# Substitutions in a minibinder against an ABM domain-containing protein

The target is an ABM domain-containing protein, possibly represented here by just one of its domains.

Target sequence: MSNIVELASFYLKKEVSLPDFFQVSDKFNSEFLSVQKGYISRKLLVNGEKWLDLVIWETMEDAQNAVKEFYNSKPALEYASFMLENEGDLLHFSVQKSY

Starting minibinder, 77 residues: SKAERELAEFERKARGYLGLMGSLADKMKELREIIKNTGSSEERERAKFLFNMALRDKKAFAREHPDLIAEYRRRNQ

Predicted starting complex, target first:
Amino acid sequence: MSNIVELASFYLKKEVSLPDFFQVSDKFNSEFLSVQKGYISRKLLVNGEKWLDLVIWETMEDAQNAVKEFYNSKPALEYASFMLENEGDLLHFSVQKSY
Amino acid sequence: SKAERELAEFERKARGYLGLMGSLADKMKELREIIKNTGSSEERERAKFLFNMALRDKKAFAREHPDLIAEYRRRNQ
């Protein structure tokens, strides 16, 4: 079973304070992501205005369960409320080779 | 046997994707009822946002494994 790379891209709402965004991001990580089965690591990335959550999961089942639980999690939905709707994507890749 | 293990893994993967897409569809139904019935403009906009997120996710999962889902449905007709 290969690990899973989750790539969740998004843009922030206009006028969002980065300190406020990082605060909800920290809460999302500590209260939601870190307690999900199979969570390995996360990097929150940006290039210009495009943000990317890069999350590593042990299995596809774990990643899929986390997506389902996301919609029932207050800290996850609070984090998501900072994002522009219809401007993001969610992709999952199985690692085939590591160099 | 190896063939039996491979079939079981295929079915587990397919059911996982169908179950997740079903859960997202159920969430979308819940949100659609809120959009339809709420008197609050703010609640309606939040529900629309979450509806579009769930739809995006459901489409992404369908795109990622179209062959797996199609094959599972074909085998279970």
């Amino acid at each position: 079973m290969s690990n899973i790379v989750e790539l969740a891209s998004f843009y922030l709402k206009k006028e969002v304070s980065l300190p406020d965004f990082f605060q909800v991001s920290d809460k999302f990580n500590s209260e939601f992501l870190s307690v999900q089965k199979g969570y390995i690591s996360r990097k929150l990335l940006v290039n210009g205005e495009k943000w990317l959550d890069l999350v590593i999961w042990e299995t596809m089942e774990d990643a899929q369960n986390a997506v389902k639980e996301f919609y029932n999690s207050k800290p996850a939905l609070e984090y998501a409320s900072f994002m522009l709707e219809n401007e993001g994507d969610l992709l999952h890749f199985s690692v085939q080779k590591s160099y | 046997s190896k063939a039996e293990r491979e079939l079981a893994e295929f079915e587990r993967k397919a059911r996982g994707y169908l179950g997740l897409m079903g859960s997202l569809a159920d969430k979308m139904k819940e949100l659609r009822e809120i959009i339809k019935n709420t008197g609050s403009s703010e609640e309606r906009e939040r529900a629309k946002f979450l509806f579009n997120m769930a739809l995006r996710d459901k489409k992404a999962f369908a795109r990622e494994h179209p062959d797996l889902i199609a094959e599972y449905r074909r085998r279970n007709q």

The site spans a helical surface carrying target Gln64, Val67, Lys68, Tyr71, Asn72, Leu77 and Ala80, a loop from Met83 to Gly88, and a strand from Asp89 to His92. The binder approaches it with two helices. Every structure and outcome here is a computed prediction, untested by experiment.

Each mutant carries one substitution in the incumbent, the best design so far, and is compared with it.

## p.Ser23Pro

What is the predicted effect of p.Ser23Pro on binding? Negative. Ser23, in the binder's first helix, rests against target Lys68, whereas the mutant cannot be placed reliably on the target. Proline lacks a backbone amide hydrogen and probably distorts the helix. We keep serine.

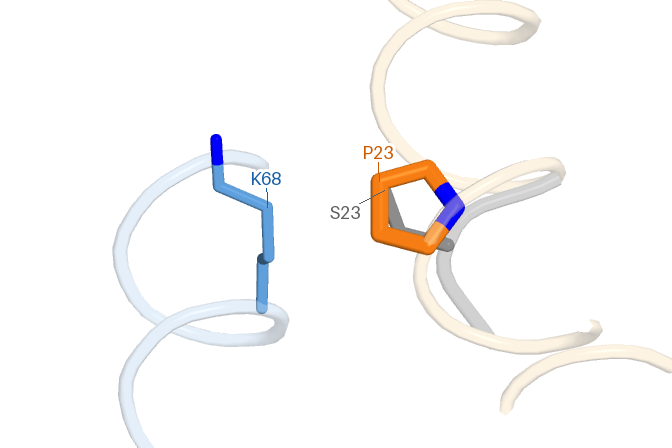
The p.Ser23Pro substitution beside target Lys68, with the old side chain gray, the new one orange and target residues blue. In every panel, a dashed line is a polar contact in that particular model; only those that persist from model to model count as bonds in the text.

## p.Phe49Glu

Does p.Phe49Glu compromise predicted binding relative to the incumbent? Yes, severely. Phe49, in the binder's second helix, lies against target Ala80 and Glu85; with glutamate, no dependable bound arrangement emerges. Trading a broad nonpolar ring for a negative charge near another glutamate plausibly costs packing and adds repulsion. Phenylalanine stays.

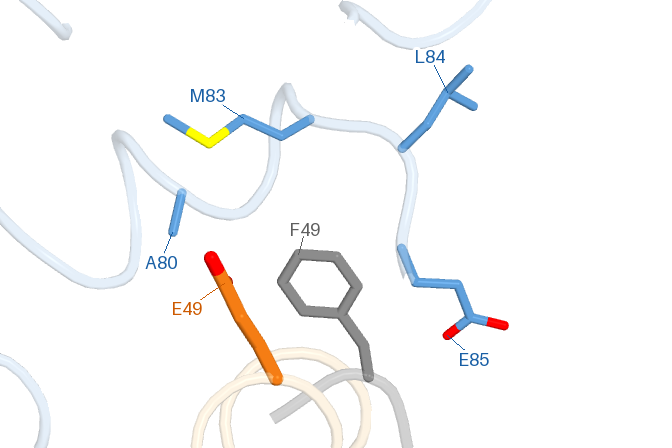
The p.Phe49Glu mutant laid onto the earlier pose, with target Ala80, Met83, Leu84 and Glu85.

## p.Leu20Ser

Might the p.Leu20Ser mutant be expected to bind more poorly? Yes, far poorer binding is expected. From the first helix, binder Leu20 covers target Gln64, Val67 and Lys68. The mutant's position is uncertain, but small, polar serine presumably offers too little hydrocarbon for this patch. We drop the substitution.

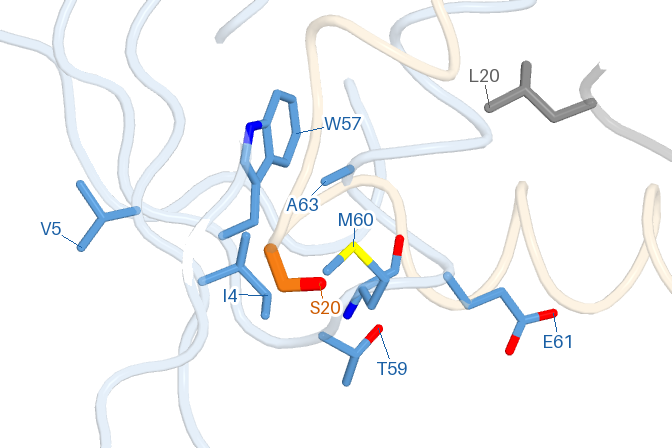
The p.Leu20Ser mutant laid onto the earlier pose, with target residues including Trp57, Thr59, Met60 and Glu61.

## p.Lys27Val

True or false: p.Lys27Val changes predicted binding very little. False; it deteriorates sharply. Binder Lys27, in the first helix, lays its chain along target Tyr71 and hydrogen-bonds to Asn72. Valine has neither that reach nor a polar tip, which may be why the mutant finds no convincing placement. Lysine remains.

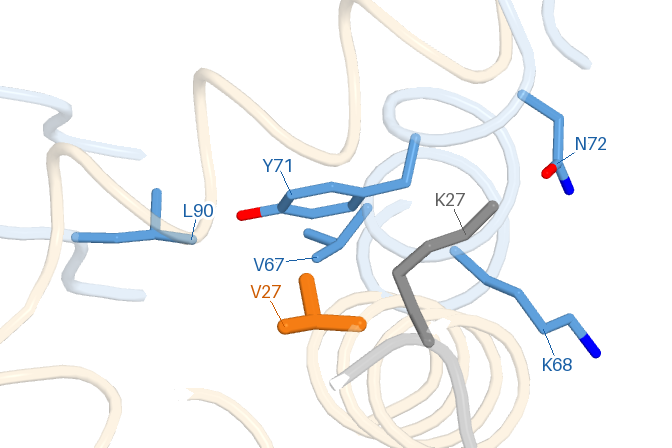
The p.Lys27Val mutant laid onto the earlier pose, with target residues including Tyr71 and Asn72.

## p.Glu9Ile

Would ordering p.Glu9Ile give me a better binder than I have now? No, the prediction is a roughly equivalent one. Neither glutamate nor isoleucine at this position in the binder's first helix keeps steady contact with the target, so the added hydrocarbon apparently has nothing to cover. The incumbent stands.

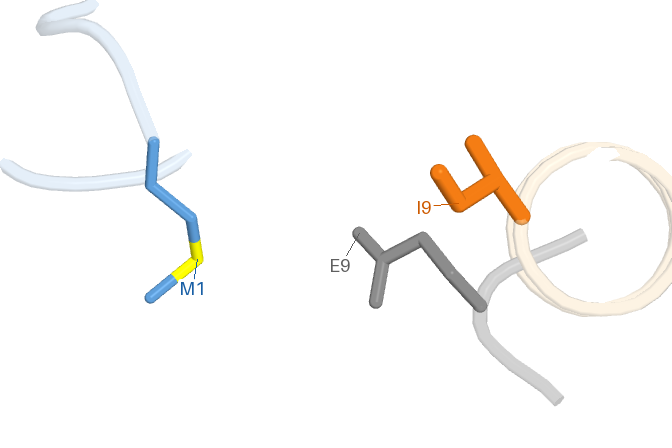
The p.Glu9Ile substitution, with target Met1.

## p.Leu20Pro

How does p.Leu20Pro affect modelled binding? Negatively, and by a lot. Binder Leu20 fits against target Gln64, Val67 and Lys68, while the proline mutant has no trustworthy docking. Although nonpolar, proline probably bends the helix that must present this side chain. We discard it.

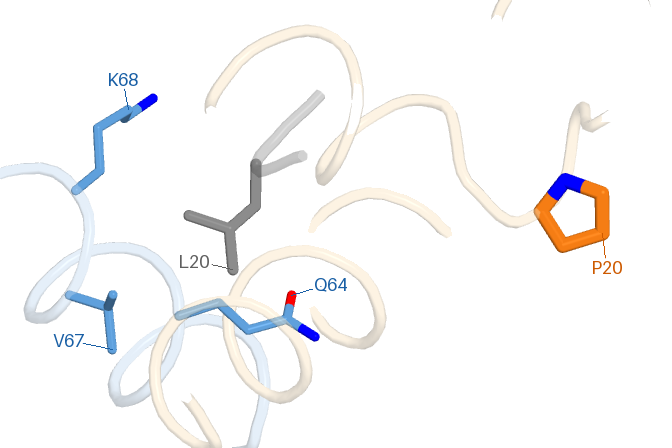
The p.Leu20Pro mutant laid onto the earlier pose, with target Gln64, Val67 and Lys68.

## p.Lys27Ile

Is p.Lys27Ile predicted to compromise binding? Yes, heavily. Binder Lys27 engages target Tyr71 and Asn72, and with isoleucine the complex is again poorly defined. A carbon more than valine brings no rescue, suggesting that the position needs lysine's flexible reach or its hydrogen-bond donor. The incumbent is unchanged.

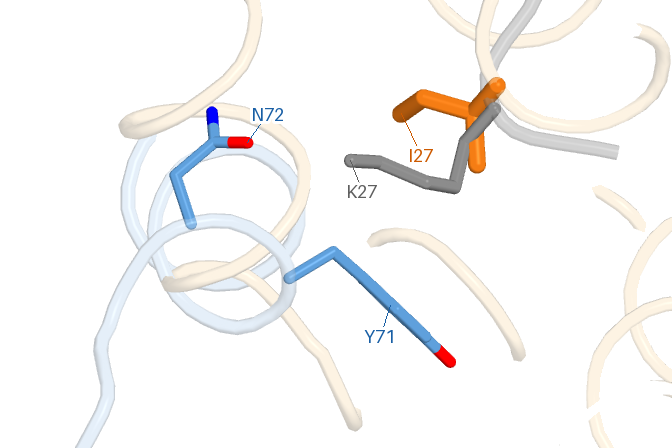
The p.Lys27Ile mutant laid onto the earlier pose, with target Tyr71 and Asn72.

## p.Glu64Lys

Should we expect p.Glu64Lys to bind more poorly? Yes, poorer binding is predicted. Binder Glu64, in the second helix, hydrogen-bonds to the backbone of target His92. The mutant's placement is unsure, but lysine's amine cannot accept a hydrogen bond as a carboxylate does, and this attachment to the strand is likely lost. We retain glutamate.

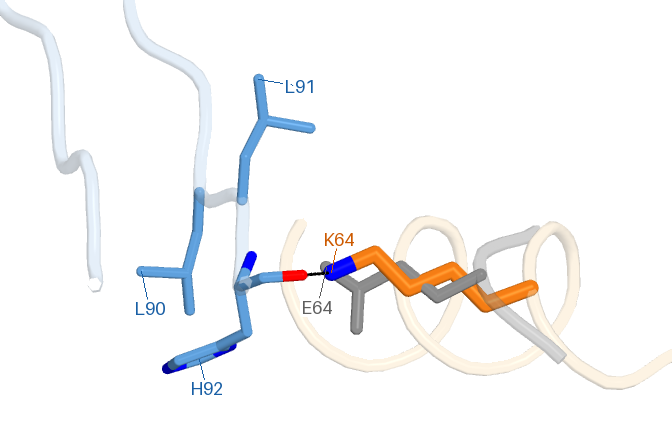
The p.Glu64Lys substitution, with target Leu90, Leu91 and His92.

## p.Asp57Lys

True or false: p.Asp57Lys leaves computed binding much as it is. False; it falls steeply. In the second helix, binder Asp57 hydrogen-bonds to target Tyr71 and touches Leu90. With lysine, no reliable complex appears. A long cation seems a poor replacement for a short acceptor between these residues, and aspartate stays.

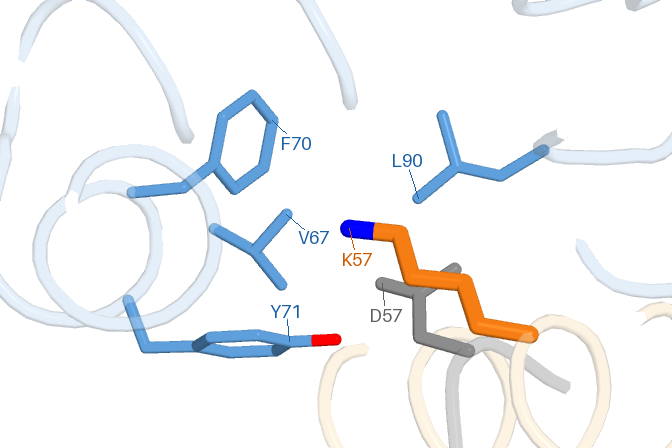
The p.Asp57Lys substitution, with target Val67, Phe70, Tyr71 and Leu90.

## p.Leu20Gln

Would ordering p.Leu20Gln get me a better binder? No, a worse one is predicted. Leucine's contacts with target Gln64, Val67 and Lys68 give way to an uncertain binding arrangement. The setback is smaller than with serine or proline, perhaps because glutamine offers some hydrocarbon and suits a helix, although its amide is awkward to bury. We pass it over.

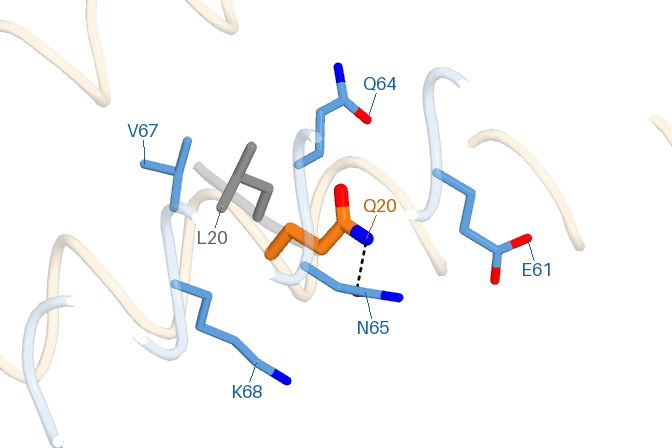
The p.Leu20Gln substitution, with target residues including Gln64, Val67 and Lys68.

## p.Ala60Ser

What does p.Ala60Ser do for predicted binding? Helps, and greatly. Ala60, in the binder's second helix, only grazes target Asp89 and Leu90. Serine nestles against Leu90 and hydrogen-bonds to its backbone. Nearby, binder Arg56 gains a hydrogen bond to the backbone of target Glu87, and binder Met53 meets target Glu85.

The new hydroxyl probably satisfies an exposed backbone group while adding little bulk, settling the helix along the strand and loop. This mutant becomes the incumbent.

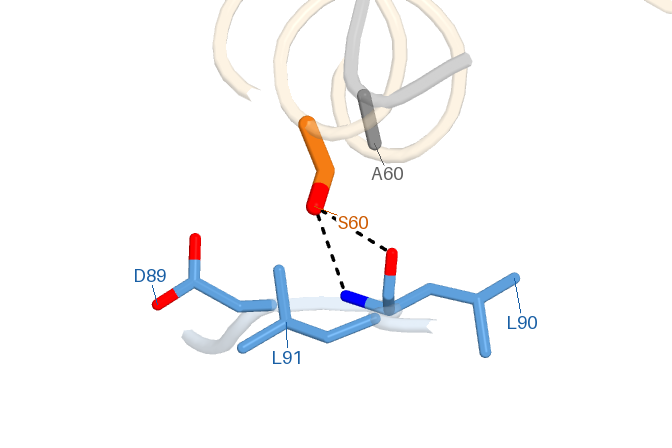
The p.Ala60Ser substitution, with target Asp89, Leu90 and Leu91.

## p.Leu20Val

Does p.Leu20Val compromise modelled binding relative to the incumbent? No, it is an improvement. Valine keeps leucine's contacts with target Gln64 and Val67 but lets go of Lys68. A shorter contact list does not explain the gain, though a compact nonpolar group may seat the helices together more comfortably without the polarity of serine and glutamine or the distortion of proline. Val20 joins Ser60 in the incumbent.

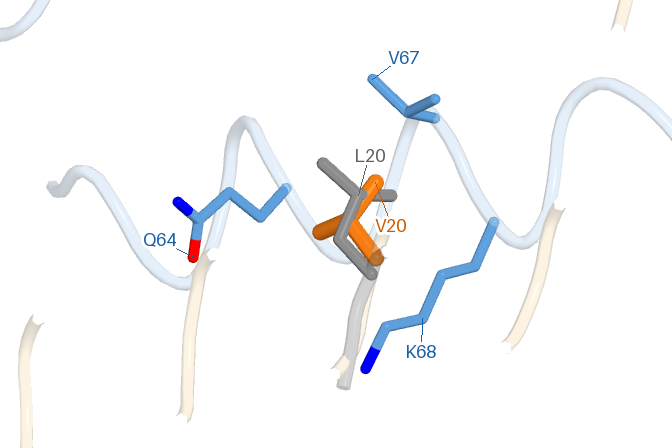
The p.Leu20Val substitution, with target Gln64, Val67 and Lys68.

## p.Asp57Ile

Might p.Asp57Ile be expected to bind more poorly? Yes, much more poorly. Isoleucine still touches target Leu90 but forfeits aspartate's hydrogen bond to Tyr71. Binder Lys27 also loses its bond to target Asn72, while binder Met53 loses its backbone bond to Tyr71 and its contact with Glu85.

New contacts do form, from binder Leu50 to target Tyr71, Met53 to Phe70, and Arg56 to the Glu85 backbone, but they evidently do not compensate. Taken with the lysine mutant, this suggests that a short acceptor here organizes the polar network around Tyr71. We keep Asp57.

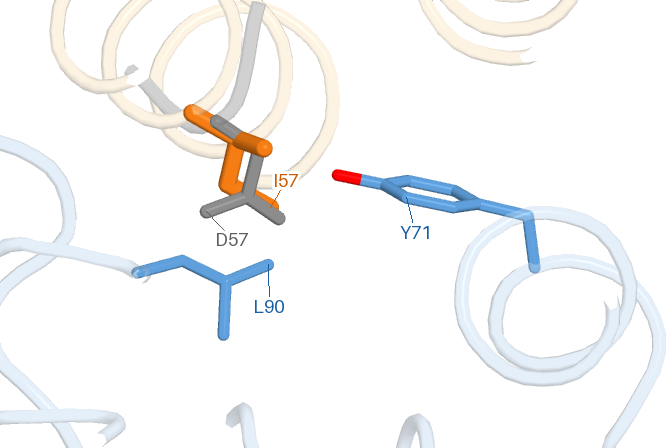
The p.Asp57Ile substitution, with target Tyr71 and Leu90.

## p.Leu50Val

True or false: p.Leu50Val makes little difference to predicted binding. False; it improves. Leu50, in the binder's second helix, touches target Leu77, whereas valine meets both Leu77 and Tyr71. Elsewhere, binder Tyr17 reaches target Met60, Lys27 hydrogen-bonds to the Tyr71 backbone, and Glu64 settles against His92. Binder Met53 leaves target Ala80, and Arg56 leaves Gly88.

Such scattered changes suggest that the smaller side chain lets the whole binder adjust its seating. The incumbent now carries Val20, Val50 and Ser60.

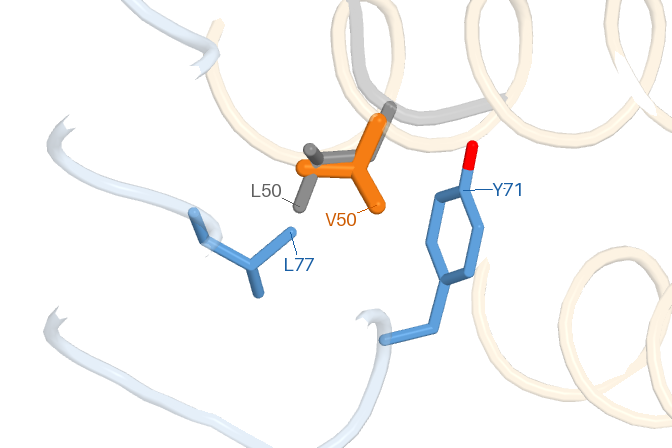
The p.Leu50Val substitution, with target Tyr71 and Leu77.

## p.Glu45Lys

If I order p.Glu45Lys, do I get a better binder? No, one predicted to be about the same. This position in the binder's second helix has no lasting target contact with either charge. Binder Glu64 loses its packing against target His92, at little apparent cost. The substitution is not carried forward.

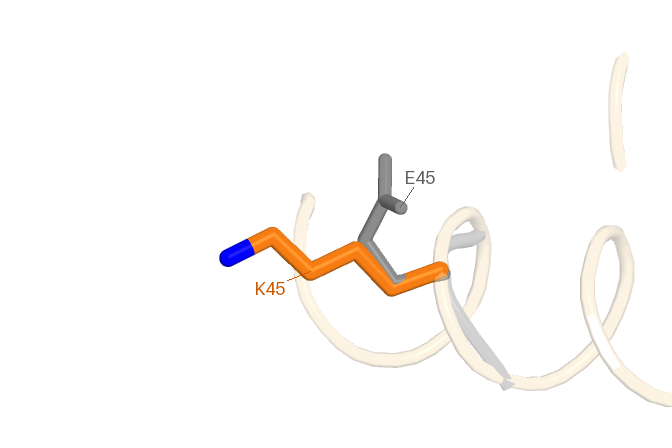
The p.Glu45Lys substitution, with no target residue near enough to draw.

## p.Val20Ile

What is the computed effect of p.Val20Ile on binding? Negative. In the present incumbent, Val20 touches target Gln64, Val67 and Lys68, and so does isoleucine. The losses lie elsewhere: binder Tyr17 parts from target Met60, Leu24 from Val67, and Phe49 from Met83. The extra carbon may prop the binder away, consistent with valine's earlier advantage over leucine. Valine stays.

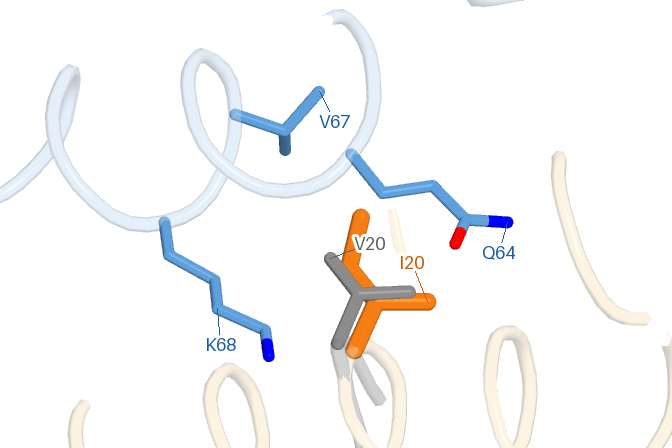
The p.Val20Ile substitution, with target Gln64, Val67 and Lys68.

## p.Tyr17His

Does p.Tyr17His compromise binding in the model? Yes, it does. Tyr17, in the binder's first helix, leans on target Met60, while histidine merely brushes Gln64. Binder Val20 also loses target Lys68, Leu24 loses Val67, and Phe49 loses Met83. The smaller, more polar ring probably cannot cover the methionine, loosening the wider fit. We keep tyrosine.

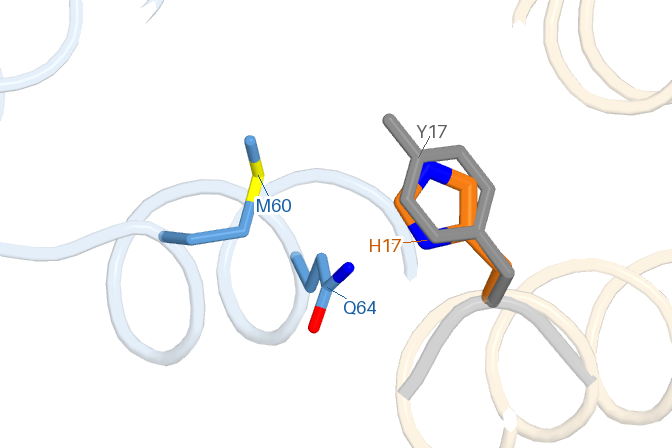
The p.Tyr17His substitution, with target Met60 and Gln64.

## What this target wants from a binder

The best design combines p.Ala60Ser, p.Leu20Val and p.Leu50Val. It has a confidently modelled interface and is predicted to bind far better than the starting design.

Final sequence: SKAERELAEFERKARGYLGVMGSLADKMKELREIIKNTGSSEERERAKFVFNMALRDKKSFAREHPDLIAEYRRRNQ

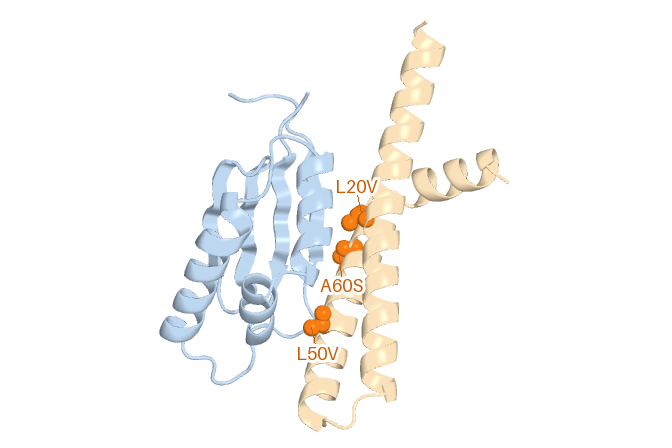
The whole final complex, target pale blue and binder pale orange, with side chains that differ from the start as orange spheres.

Against the target's helices, the predictions favor compact nonpolar side chains at binder positions 20 and 50, with valine the best tried at each. They favor large aromatic rings toward the edges: binder Tyr17 on target Met60, and binder Phe49 by target Ala80 and Met83.

Around target Tyr71, they favor hydrogen bonding alongside packing, with a long donor at binder position 27 and a short acceptor at 57. The backbones of binder Met53 and Ala54 also bond to this tyrosine. Along the target's strand, they favor side chains that pair with the backbone: a small hydroxyl at binder position 60 for Leu90, and a carboxylate at 64 for His92. Binder Phe61 adds packing there and binder Arg63 forms a salt bridge with target Asp89, although neither was varied.

The predictions disfavor proline within the first helix's contact stretch, polar or bulkier residues in place of Val20, histidine at 17, an acid at 49, lysine at 57 or 64, and branched hydrocarbons at 27 or 57. The substitutions tried at binder positions 9 and 45, which make no steady target contact, have little predicted effect.